Student: The target is a DUF2442 domain-containing protein from Bacteroidota, possibly a single domain of it: MEKAYNIDSVLITDEHLILVIDNQEYKFLLSDISEKLSRASDMERNDFRISPSGYGIHWRLLDEDISLNGLFSKSR

The starting binder is a nanobody: QVQLQESGGGLVQAGGSLKLSCTASGLTSSLQTMGWFRQIARKKREFVASIIIGNGDTNYLDSVKGRFIISRDDAKNTLYLQMNSLKPEDTAVYYCAASSRYITKPKERLFNYWGQGTQVTVSS

Where do they meet?

Tutor: Mainly along the target's stretch from Asn6 to Leu11, with Asn23, Asn46, Phe48 and Ile50 nearby. The binder's CDR3 loop pairs backbone to backbone with target Asp8 and Val10. Numbering is sequential along each chain, not an antibody scheme. All structures and binding changes here are predictions, not measurements. Each variant is compared with the reference, the best design so far.

Student: Do R101K and Y102F together favour or disfavour binding?

Tutor: They are predicted to disfavour it. Binder Arg101 hydrogen-bonds to target Ser9, while Tyr102 pairs with the Val10 backbone and rests against Phe48 and Ile50. The variant has no reliable pose, and neither replacement can be singled out.

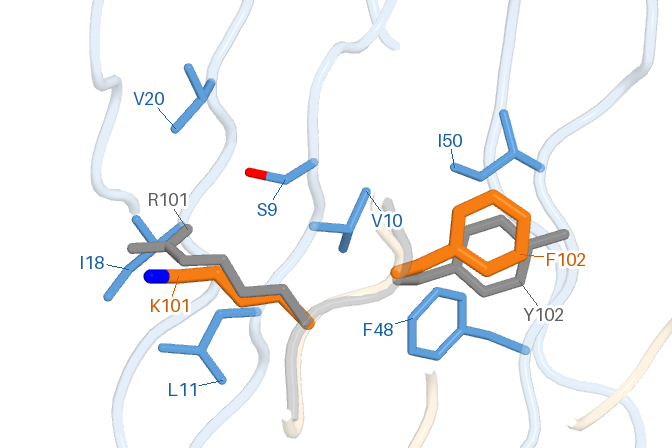
R101K and Y102F near target Ser9, Val10, Phe48 and Ile50, with old side chains gray, new ones orange and target residues blue. In every panel, a dashed line is a polar contact in that particular model; the text follows the consensus of the predictions, so the two can differ.

Student: If R101Y were made, would binding suffer?

Tutor: Yes, it is expected to. A rigid ring may be unable to meet target Ser9 as flexible arginine does, though the pose is too uncertain to tell.

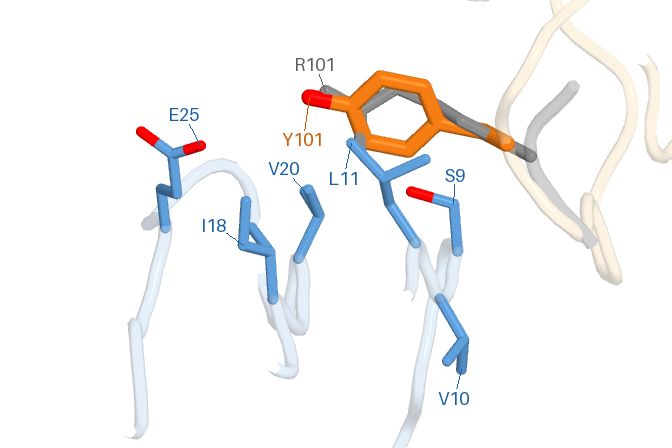
R101Y near target Ser9, Leu11 and Glu25.

Student: Which way does affinity move with R109G?

Tutor: Predicted affinity stays about level, so the reference stands. Binder Arg109 hydrogen-bonds to target Asn23. Removing its side chain seems to cost little, although the new pose is uncertain.

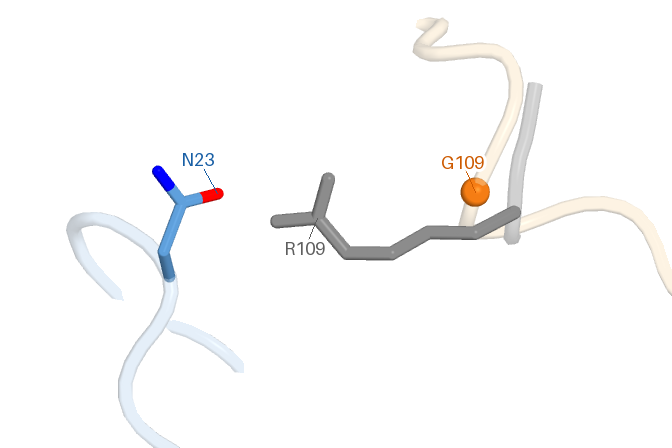
R109G beside target Asn23.

Student: Does R101P make this a weaker binder?

Tutor: Yes, weaker in the prediction. Proline cannot supply arginine's hydrogen bond to target Ser9 and may constrain the loop, but no dependable pose confirms that.

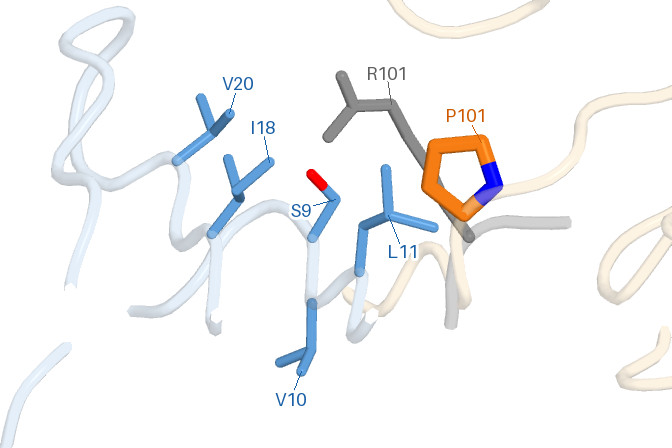
R101P near target Ser9, Val10 and Leu11.

Student: Does T104Y favour or disfavour binding?

Tutor: It favours predicted binding and becomes the reference. Binder Thr104 hydrogen-bonded to the backbone of target Ile7 and Asp8. Tyrosine keeps the backbone pairing with Asp8 and lies against Asp8, Ser9, Val10 and Ile50, plausibly burying more nonpolar surface. Binder Tyr102 gives up Ile50, while Arg101 gains a salt bridge to target Glu25.

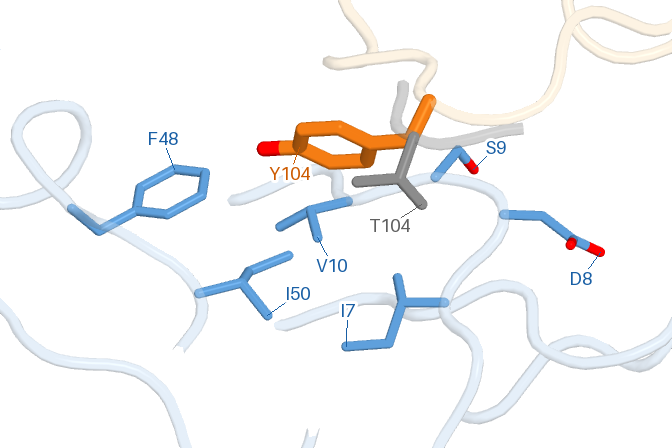
T104Y among target Asp8, Ser9, Val10 and Ile50.

Student: Would binding suffer with Q32R?

Tutor: No, modelled binding improves, and this is carried forward. In the reference, binder Gln32 in CDR1 only grazes target Asn46. Arginine is longer and positively charged, and forms a salt bridge with Asp42, which probably explains the gain.

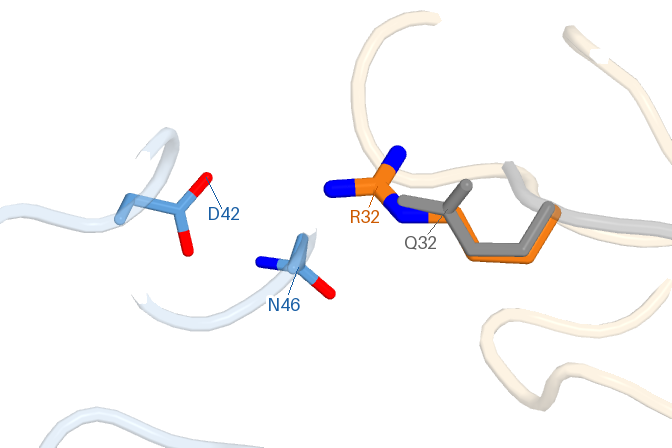
Q32R near target Asp42 and Asn46.

Student: Where does affinity go with R32V?

Tutor: Sharply downward, by prediction. Short, uncharged valine loses the bridge to target Asp42 and finds no lasting contact. Binder Tyr104 also slips off target Ser9.

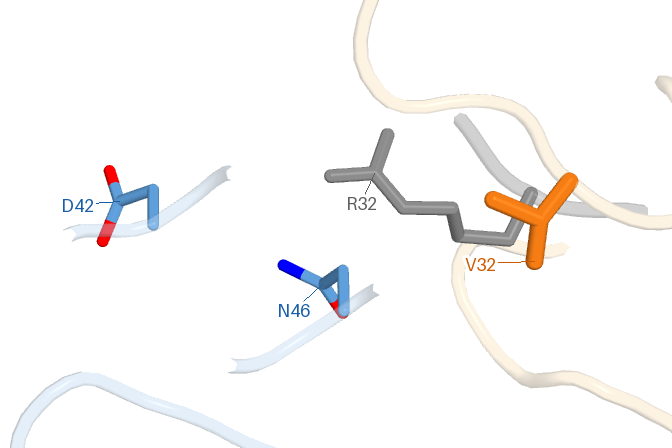
R32V near target Asp42 and Asn46.

Student: Do Y104I and K105R together weaken the binder?

Tutor: No, computed binding is about unchanged, and neither is kept. Binder Ile104 retains tyrosine's contacts except target Val10. Arg105 trades lysine's hydrogen bond to target Asn6 for packing against it, still pairing with Asp8. Binder Leu110 gains contact with Asp8, but Arg32 loses its bridge. Gains and losses may cancel.

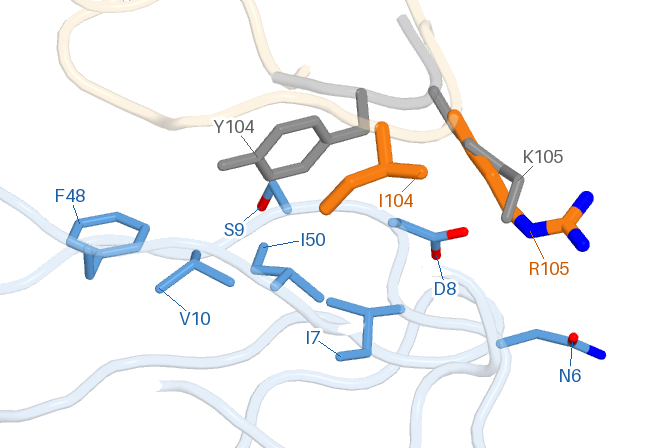
Y104I and K105R near target Asn6, Asp8, Val10 and Ile50.

Student: Does R32P help or hinder binding?

Tutor: It is predicted to hinder it. Like valine, proline loses target Asp42 without a stable substitute, and binder Tyr104 leaves Ser9. The contacts don't explain why the drop is smaller.

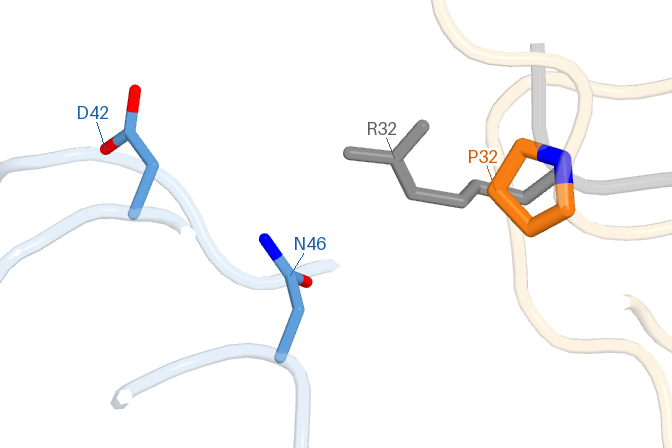
R32P near target Asp42 and Asn46.

Student: If Y104T restored the threonine, would binding suffer?

Tutor: Yes, in the prediction. The hydrogen bonds to the target's Ile7 and Asp8 backbone return, and binder Tyr102 regains Ile50, but the ring's packing and Arg32's bridge go. Covering this surface appears worth more than those hydrogen bonds.

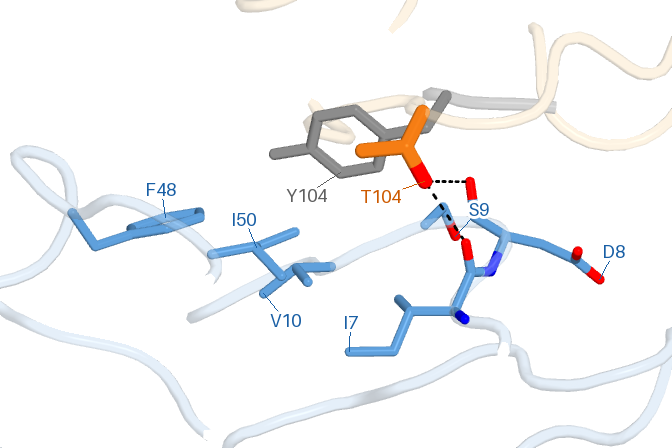
Y104T among target Ile7, Asp8, Val10 and Ile50.

Student: Which direction does affinity take with S100N?

Tutor: Essentially none, as modelled, so serine stays. Both polar side chains merely brush target Leu11, whose hydrocarbon side chain offers no hydrogen-bonding partner.

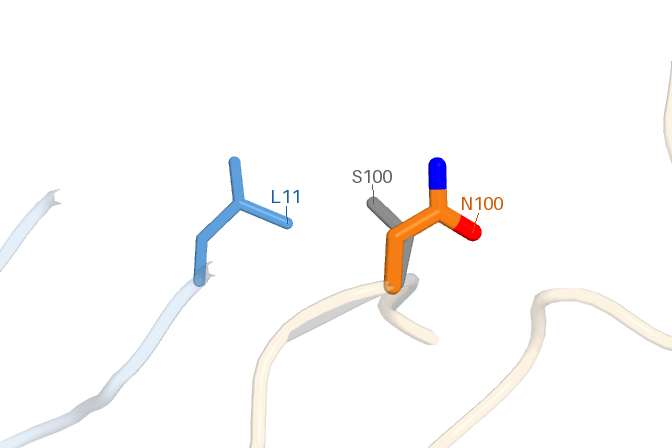
S100N beside target Leu11.

Student: Is the binder weaker with R109K?

Tutor: No, predicted binding is much the same, and arginine stays. Lysine preserves the hydrogen bond to the backbone of target Asn23 and adds some packing there. Together with the glycine variant, this suggests a tolerant position.

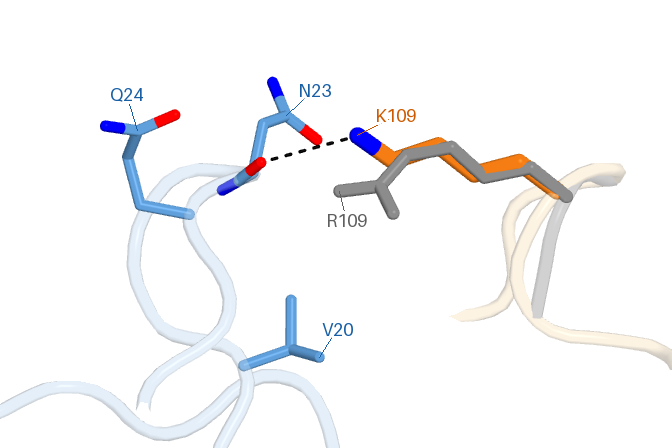
R109K near target Val20, Asn23 and Gln24.

Student: Does K105R alone favour or disfavour binding?

Tutor: It is computed to favour it, giving a new reference. Lysine's hydrogen bond to target Asn6 again gives way to packing, and the Asp8 pairing holds, though binder Tyr104 loses Ser9. Arginine's broad, charged tip may suit this polar, acidic patch. That hints that Y104I offset the benefit earlier.

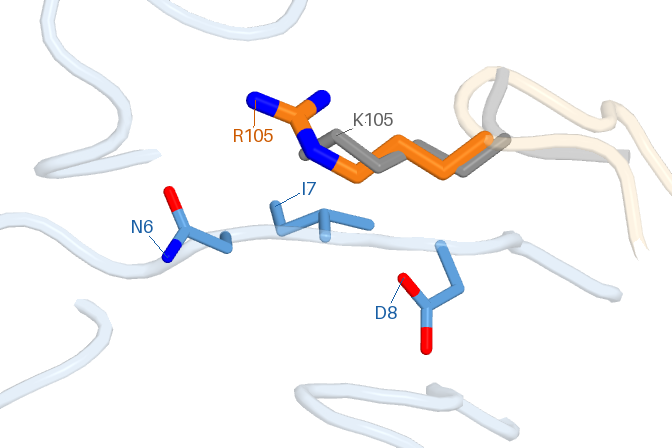
K105R near target Asn6, Ile7 and Asp8.

Student: Would binding suffer with R32H and S100V together?

Tutor: No, it is expected to improve, and both are carried forward. By now binder Arg32 only skims target Asp42 and Asn46, so there is little to lose, and histidine just brushes Asn46. Val100 settles against target Leu11, a hydrophobic match that serine and asparagine lacked. Binder Arg105 also gains a hydrogen bond to the Asn6 backbone. Valine is a tempting explanation, but neither replacement is tested alone.

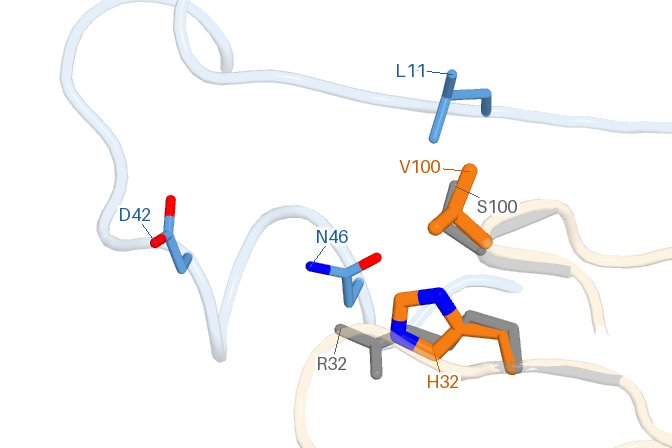
R32H and S100V near target Leu11, Asp42 and Asn46.

Student: Which way does affinity move with R101K alone?

Tutor: Downward, in the prediction. Binder Lys101 still touches target Ser9 but loses both the hydrogen bond to it and the Glu25 salt bridge, even as Lys107 gains a hydrogen bond to target Asn23. Charge alone seems insufficient without arginine's reach and forked tip.

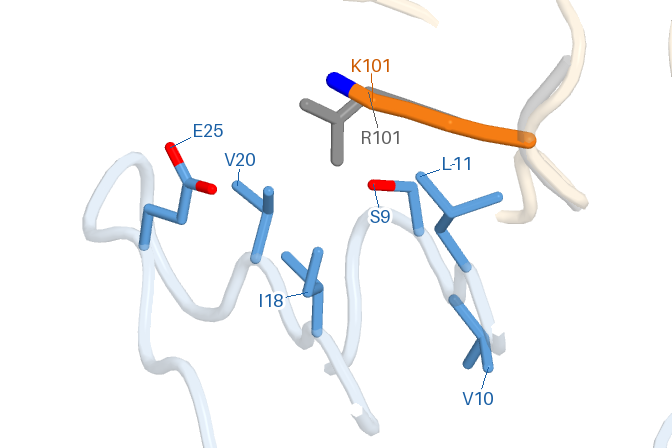
R101K near target Ser9 and Glu25.

Student: Does I103L make it a weaker binder?

Tutor: Yes, much weaker by prediction. Binder Ile103 hardly meets target Asp8 and Ser9, whereas leucine packs against Ser9, and Arg101 gains Leu11. Yet binder Val100 loses Leu11, Arg105 loses its hydrogen bond to Asn6, and Leu110 leaves target Val20. Isoleucine's branching near the backbone may hold the loop in shape.

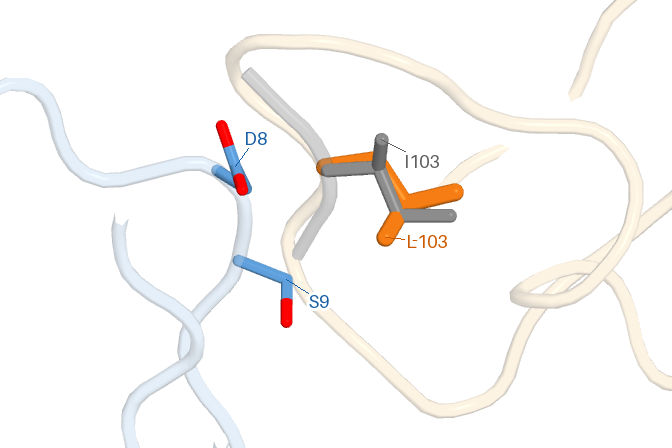
I103L beside target Asp8 and Ser9.

Student: Which design comes out best overall?

Tutor: The one carrying Q32H, S100V, T104Y and K105R: QVQLQESGGGLVQAGGSLKLSCTASGLTSSLHTMGWFRQIARKKREFVASIIIGNGDTNYLDSVKGRFIISRDDAKNTLYLQMNSLKPEDTAVYYCAASVRYIYRPKERLFNYWGQGTQVTVSS

Its predicted binding is far better than the starting design's, with moderate confidence in the interface.

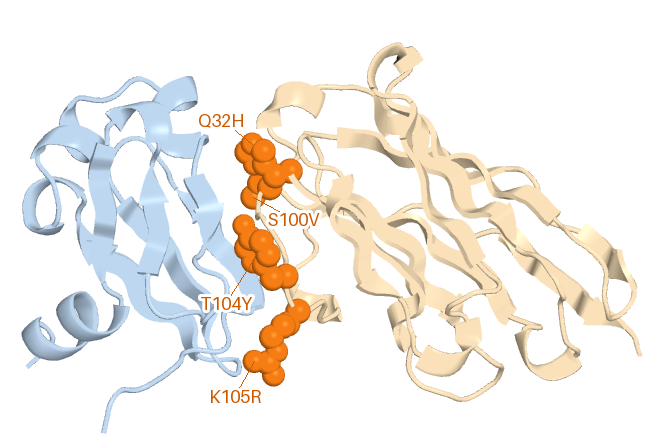
The final complex, with the target pale blue, the binder pale orange and side chains that differ from the start as orange spheres.

Student: What does this target want from a binder?

Tutor: The predictions favor a CDR3 whose backbone pairs with target Val10 through position 102, and with Asp8 through 104 and 105. They favor arginine at binder 101 for Ser9 and Glu25, and at 105, where it finally bridges to Asp8 and Asp22. Binder Lys107 also bridges to Asp8.

For packing, they favor tyrosine at 104 over target Val10 and Ile50. Binder Tyr102 meets Asn46 and Phe48, and Leu110 meets Val20, though neither is varied alone. Valine at 100 appears to suit target Leu11. Position 32 does well with arginine, or with histidine alongside Val100, while 109 seems forgiving.

They argue against lysine, tyrosine or proline at 101, valine or proline at 32, threonine at 104, and leucine at 103, where a residue with little target contact may still support its neighbours.